# Substitutions in a minibinder against toxin HicA

Target, toxin HicA: MTRRQKLIEKAMNNPAGIRFKELCLLAEHMGFQKRGGKGSHVVYERDGVEEILTFQDHKGMAKPYQVKQMLAVIEKYRLGERE

Starting binder: ENGMPVLTPEDAALFRKVVARVDRIVEEQPERIKAASNGELFLLAFDVVYEIAKEEGITGAAGQKMIFDVIDSEPMAAYVGRLARIRRRLIAQQ

Predicted starting complex, target first:
Amino acid sequence: MTRRQKLIEKAMNNPAGIRFKELCLLAEHMGFQKRGGKGSHVVYERDGVEEILTFQDHKGMAKPYQVKQMLAVIEKYRLGERE
Amino acid sequence: ENGMPVLTPEDAALFRKVVARVDRIVEEQPERIKAASNGELFLLAFDVVYEIAKEEGITGAAGQKMIFDVIDSEPMAAYVGRLARIRRRLIAQQ
């Protein structure tokens, strides 16, 4: 099982336990590019994905609902399956 | 905690001011909108939130929460989605 797949499983099992940097890494592994940030927020986008993802750094942790948004996008577009 | 923030009336007032200002930028600077990526449209909207917050003296922990709640809100996401559609329409007119 790849590091990417382990992180997806961790996020599925415990969205509240995901660090902000782990969520960013997951997005990058799924082909998202960081477009920039303002304050504690960063913005990610990917060709072929309608959704724009914004993540807040909350004292080093990701917001659980933002983790769930990332997982939903992974499932909706079947990201990572065609590599 | 489990969902996107729900805007209070004060949050919604800030959001509406952001929309009005960004709409004006779209009208006055369409080439800037055409050149942006969809992610950069979010960043433009975020910059405007911070601009208006500064102008209105929105500060402290409560002010920062208001800024974050507006940025993370469903209305903001929907609005930037509308900007992205406007951008596509502007590009297609060439």
């Amino acid at each position: 099982m790849t590091r990417r797949q382990k992180l997806i499983e961790k996020a599925m099992n415990n969205p509240a336990g995901i660090r902000f940097k782990e969520l960013c890494l997951l997005a990058e592994h799924m082909g998202f590019q960081k477009r920039g940030g303002k304050g504690s927020h960063v913005v990610y986008e990917r060709d072929g994905v309608e959704e724009i993802l914004t993540f807040q750094d909350h004292k080093g942790m990701a917001k659980p609902y933002q983790v769930k948004q990332m997982l939903a996008v992974i499932e909706k577009y079947r990201l990572g399956e065609r590599e | 905690e489990n969902g996107m923030p729900v805007l209070t009336p004060e949050d919604a007032a800030l959001f509406r001011k952001v929309v009005a200002r960004v709409d004006r930028i779209v009208e006055e600077q369409p080439e800037r909108i055409k050149a942006a990526s969809n992610g950069e449209l979010f960043l433009l909207a975020f910059d405007v939130v911070y601009e208006i917050a500064k102008e209105e003296g929105i500060t402290g922990a409560a002010g920062q929460k208001m800024i974050f709640d507006v940025i993370d809100s469903e209305p903001m996401a929907a609005y930037v989605g509308r900007l992205a559609r406007i951008r596509r329409r502007l590009i297609a007119q060439q």

All structures and binding outcomes described here were computed, and none was measured experimentally.

## Asp72Asn

Asp72Asn was predicted to weaken binding greatly. In the starting binder, which served as the first baseline, Asp72 on helix 4 lay against target His41 and hydrogen-bonded to both His41 and Tyr65. With asparagine, no reliable binding pose emerged. The two side chains are similar in size, suggesting that the carboxylate's charge or its ability to accept hydrogen bonds mattered.

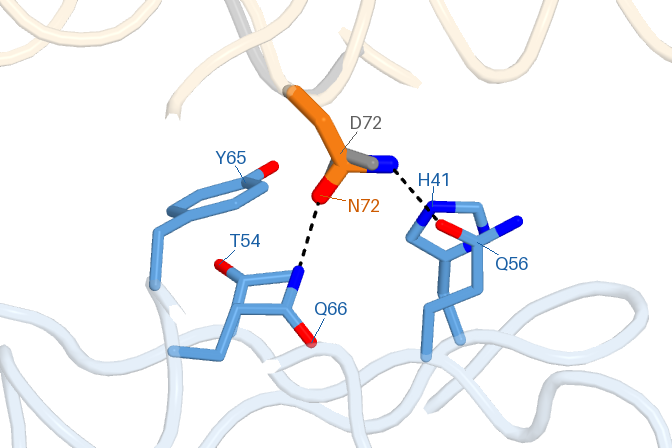
Asp72Asn near target His41, Tyr65 and Gln66, with the old side chain in gray, the new one in orange and target residues in blue. These views use one predicted model apiece and draw its polar contacts as dashes; the description keeps to bonds found in a majority of the models.

## Phe46Met

The Phe46Met candidate bound the target far better in the model and became the baseline. On helix 3, Phe46 had rested against target Lys38, Val43 and Thr54, whereas Met46 contacted Lys38 and His41. A slender, flexible hydrophobic chain probably fitted this surface better than a rigid ring.

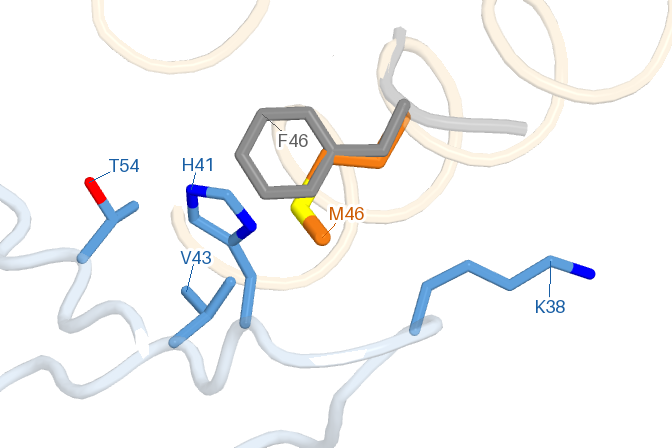
Phe46Met with target Lys38, His41, Val43 and Thr54.

## Leu43Asp

Carrying Leu43Asp, the candidate was expected to be a much weaker binder than the baseline. Leu43 on helix 3 had covered target strand residues Arg35, Gly36, Gly37 and Val43, and the aspartate candidate could not be placed with confidence. Burying a charge against this backbone and valine was likely too costly, despite the nearby arginine.

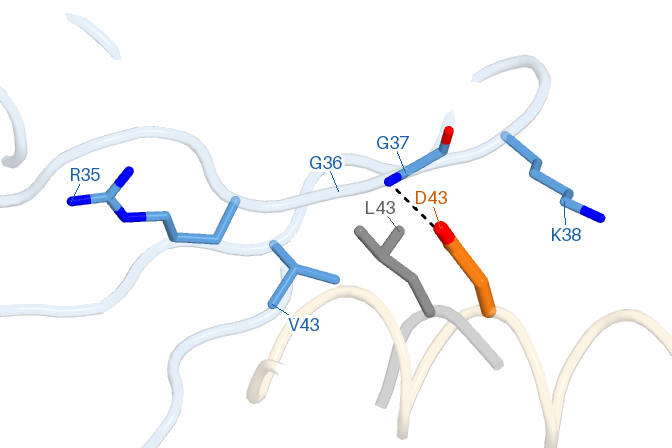
Leu43Asp with target Arg35, Gly36, Gly37 and Val43.

## Met4Glu

For predicted binding, Met4Glu was detrimental. Met4, in the binder's N-terminal loop, had leaned on target Tyr65. Glutamate kept that contact and added a hydrogen bond to target Gln69, but the bond apparently did not compensate for placing a charge where a hydrophobic chain had met the ring.

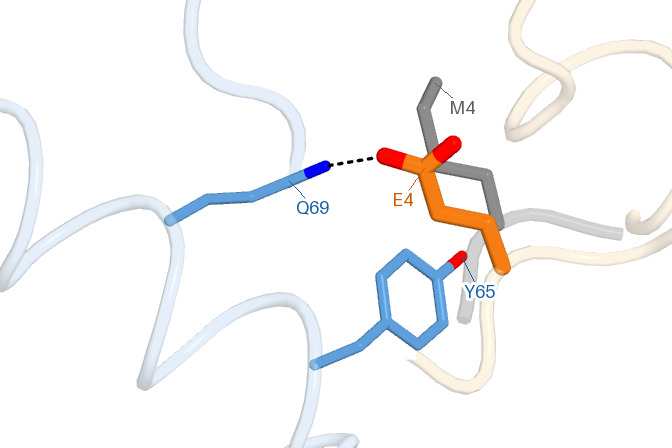
Met4Glu with target Tyr65 and Gln69.

## Met46Trp

The Met46Trp candidate's computed affinity decreased sharply. Tryptophan retained methionine's contacts with target Lys38 and His41 and also reached Gly37 and Val43, but binder Ile71 lost touch with His41. The bulky indole may have disturbed neighboring packing even while touching more of the target.

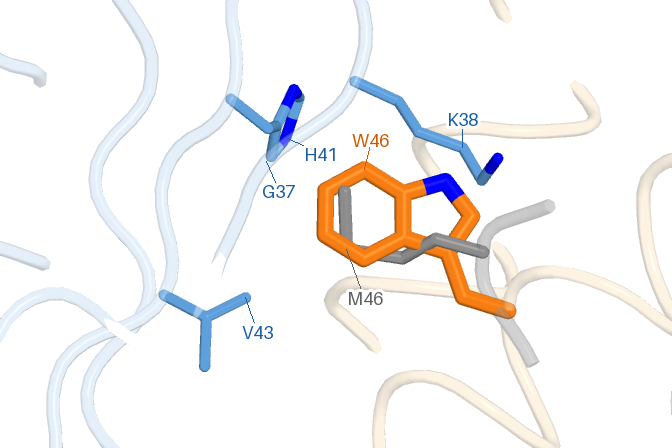
Met46Trp with target Gly37, Lys38, His41 and Val43.

## Gly39Tyr

The Gly39Tyr candidate's modelled grip was far looser than before. Binder Gly39 on helix 3 had formed a backbone hydrogen bond to target Glu45, and tyrosine left the complex without a dependable pose. Such a close backbone approach probably allowed no room for a ring.

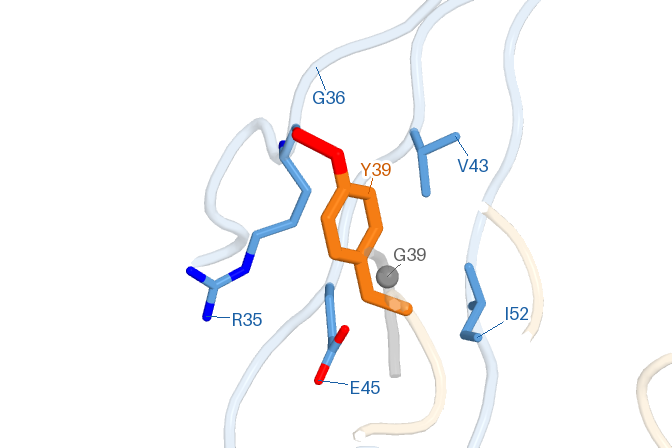
Gly39Tyr with target Arg35, Val43, Glu45 and Ile52.

## Tyr50Asn

Tyr50Asn greatly weakened predicted binding. Tyr50 on helix 3 had lain against target Lys38, which asparagine only grazed, and binder Pro5 lost its contact with target Tyr65. The short polar side chain seemed unable to replace the broad surface that tyrosine offered the lysine.

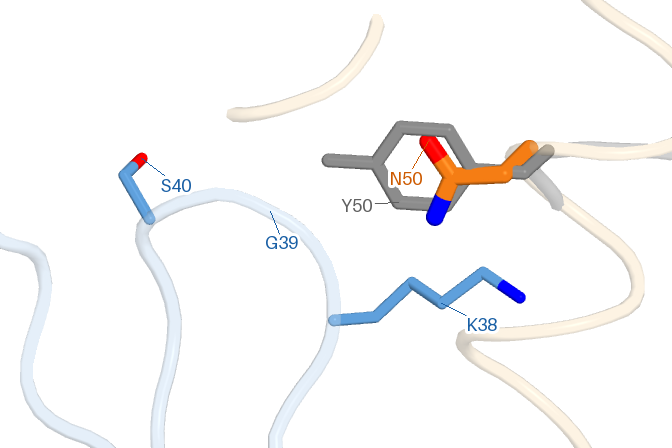
Tyr50Asn with target Lys38, Gly39 and Ser40.

## Pro5Val/Leu43Lys

The Pro5Val/Leu43Lys candidate was predicted to bind far worse and yielded no trustworthy pose. In the baseline, loop residue Pro5 met target Tyr65, and Leu43 covered target Arg35 to Gly37 and Val43. Neither substitution was tested alone, although the result was consistent with charge being unwelcome at binder position 43, as Leu43Asp had suggested.

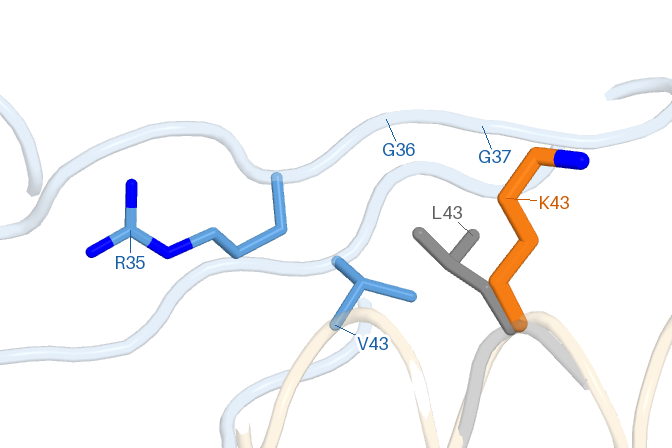
Leu43Lys, laid onto the earlier design's pose, with target Arg35, Gly36, Gly37 and Val43.

## Asn38Thr/Met46Gly

With Asn38Thr/Met46Gly, the binder was expected to be much weaker than the baseline, and its placement was uncertain. On helix 3, Asn38 had contacted target Ile52, and Met46 had contacted target Lys38 and His41. Glycine removes side-chain packing, and both new residues can destabilize helices, but their effects could not be separated.

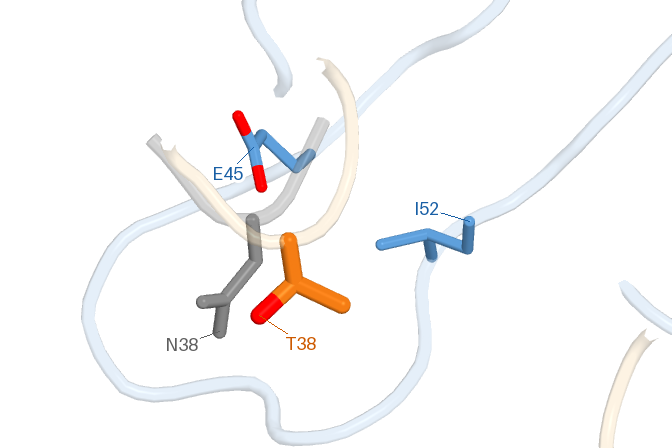
Asn38Thr with target Glu45 and Ile52.

## Tyr50Leu

Tyr50Leu was detrimental to computed binding. Like tyrosine, leucine packed against target Lys38, but binder Ile71 lost contact with target His41. The penalty was smaller than with asparagine, suggesting that an aliphatic chain could partly stand in for the aromatic ring.

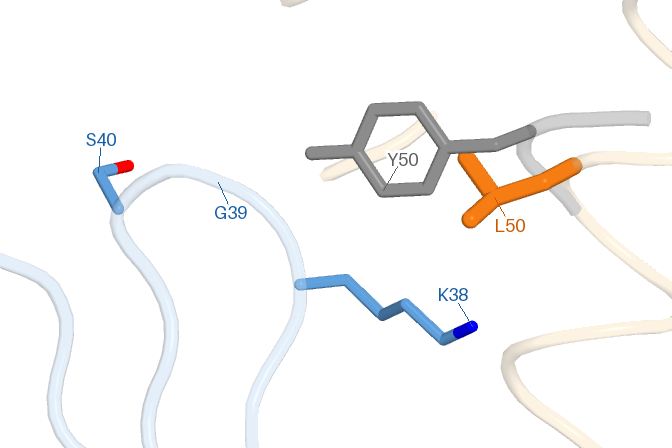
Tyr50Leu with target Lys38, Gly39 and Ser40.

## Gly39Phe

The Gly39Phe candidate's predicted affinity fell steeply. Where glycine had hydrogen-bonded through its backbone to target Glu45, phenylalanine gave no well-defined complex. Its agreement with Gly39Tyr pointed to ring bulk, rather than the tyrosine hydroxyl, as the likely obstacle.

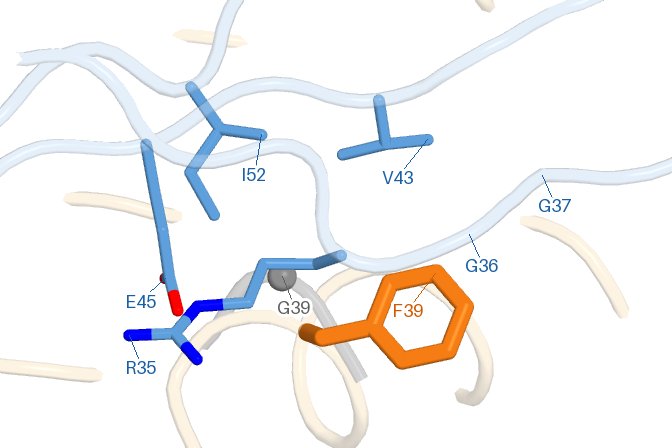
Gly39Phe with target Arg35, Val43, Glu45 and Ile52.

## Gly3Ala

The Gly3Ala candidate's modelled grip was about as tight as before, and the substitution was not kept. Both glycine and alanine at this loop position merely brushed target Tyr65. Binder Glu1 gained a backbone-to-backbone hydrogen bond with that tyrosine, without evident benefit.

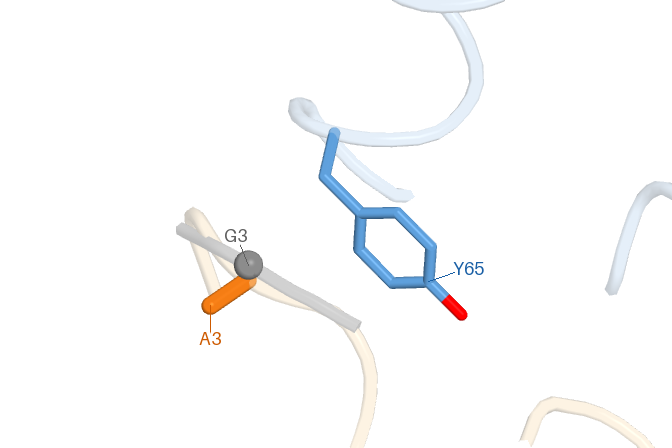
Gly3Ala with target Tyr65.

## Pro5Thr

Pro5Thr was predicted to weaken binding severely. Proline had rested on target Tyr65, whereas threonine made no persistent contact with the target. The cost may have come from lost packing, from the removal of proline's restraint on the loop backbone, or from both.

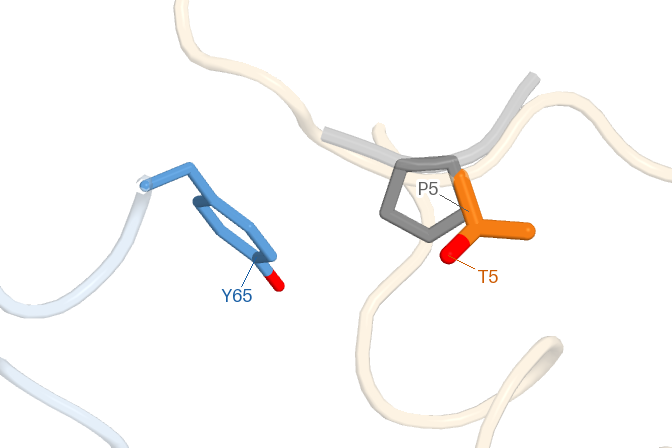
Pro5Thr with target Tyr65.

## Gly3Met/Pro5Tyr

The Gly3Met/Pro5Tyr candidate bound much worse in the model. Gly3 had skimmed target Tyr65 and Pro5 had packed against it, but neither larger replacement engaged the target consistently. Losing proline was a plausible cause given Pro5Thr, although neither of these substitutions was examined alone.

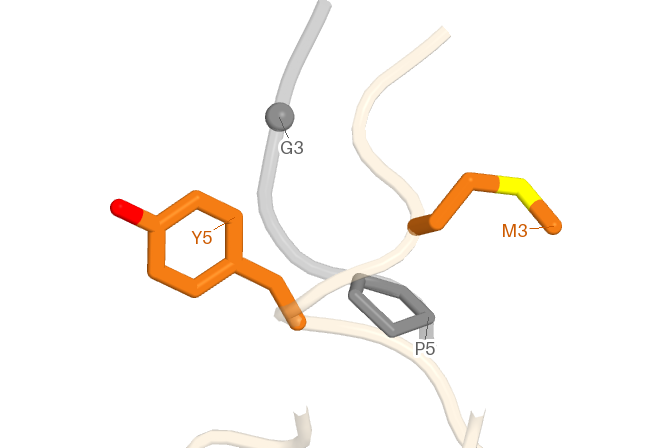
Gly3Met/Pro5Tyr, with the old binder laid onto the new pose and no target residue close enough to be drawn.

## Asn2Glu

Carrying Asn2Glu, the candidate was expected to bind much like the baseline, which was retained. Loop residue Asn2 had made only glancing contact with target Pro64, Tyr65 and Lys68, while glutamate formed a salt bridge with target Lys63. An ion pair on a presumably mobile loop may have gained little over interactions with water.

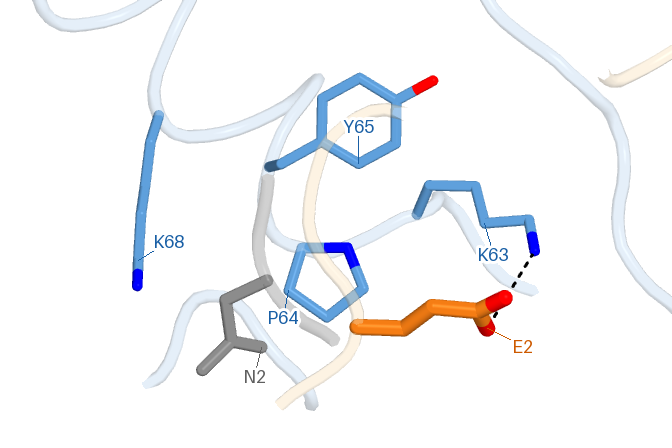
Asn2Glu with target Lys63, Pro64, Tyr65 and Lys68.

## Phe42Lys

For predicted binding, Phe42Lys was beneficial, and it joined Phe46Met in the baseline. Phe42 on helix 3 had contacted target Val43, Ile52 and Thr54. Lysine gave up Ile52, kept the other contacts and hydrogen-bonded to Thr54, so a hydrocarbon stem with a polar tip appeared to suit this mixed surface. Binder Pro5 lost its packing against target Tyr65, implying that this contact was not itself essential.

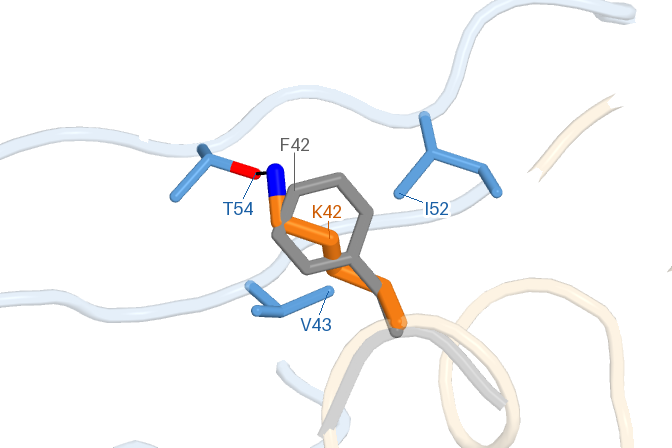
Phe42Lys with target Val43, Ile52 and Thr54.

## Glu1Asn/Phe68Asp

The Glu1Asn/Phe68Asp candidate's computed affinity increased, and both substitutions were kept. At the N-terminus, Glu1 had only grazed target Tyr65 and Lys68, and asparagine made no lasting contact. On helix 4, Phe68 had lain against target Ser40, His41 and Gln56; aspartate stayed against His41 and hydrogen-bonded to Gln56. That bond offered a plausible explanation, but the gain could not be assigned to either substitution alone.

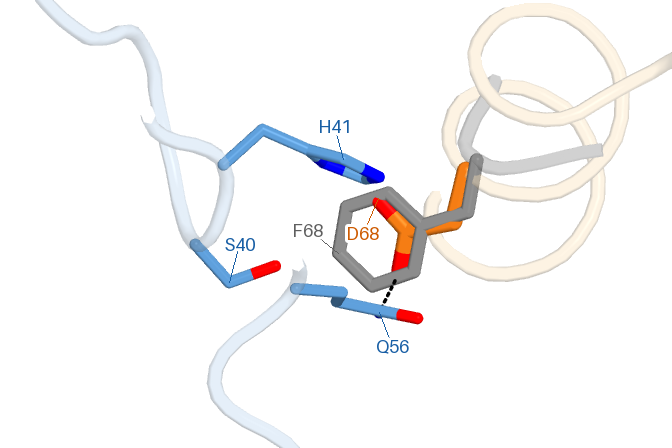
Phe68Asp with target Ser40, His41 and Gln56.

## Glu1Asn/Phe42Lys/Phe46Met/Phe68Asp

The best design overall combined these four substitutions. It had a confidently modelled interface and was predicted to bind far better than the starting binder.

Final binder: NNGMPVLTPEDAALFRKVVARVDRIVEEQPERIKAASNGELKLLAMDVVYEIAKEEGITGAAGQKMIDDVIDSEPMAAYVGRLARIRRRLIAQQ

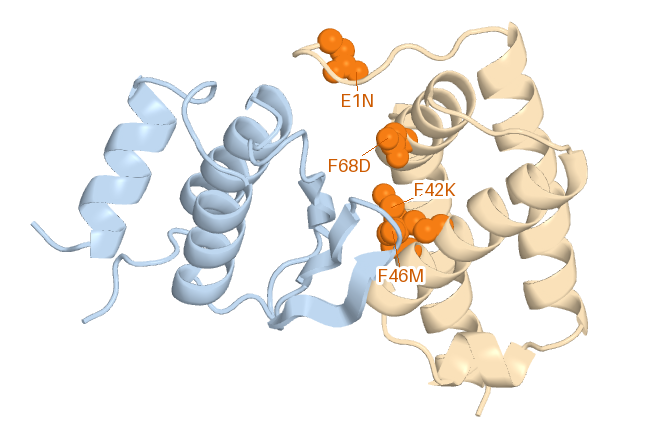
The final complex, with HicA in pale blue, the binder in pale orange and the side chains that differ from the start as orange spheres.

The predictions favored a binder whose helix 3 fitted closely against the HicA strands. They preferred glycine at binder position 39 beside target Glu45, lysine at 42 to reach target Thr54, and leucine at 43 over target Arg35 to Gly37 and Val43. Around target Lys38, they preferred flexible methionine at 46 and aromatic tyrosine at 50. Binder Ser37, Asn38 and Asp47 supplied a hydrogen bond to target Glu45, packing against Ile52 and a salt bridge with Lys38, respectively, although none was varied alone.

On helix 4, the favored arrangement surrounded target His41 with Asp68, hydrophobic Ile71 and Asp72, the last hydrogen-bonding to target His41, Tyr65 and Gln66. In the N-terminal loop, hydrophobic Met4 against target Tyr65 and proline at position 5 were preferred, while the single substitutions at positions 2 and 3 mattered little.

The predictions argued against aromatic rings at binder positions 39 and 46, charge at 43, glutamate at 4, smaller side chains at 50 and a neutral amide at 72. They favored side chains matched to the local space and polarity of HicA over those that simply added contacts.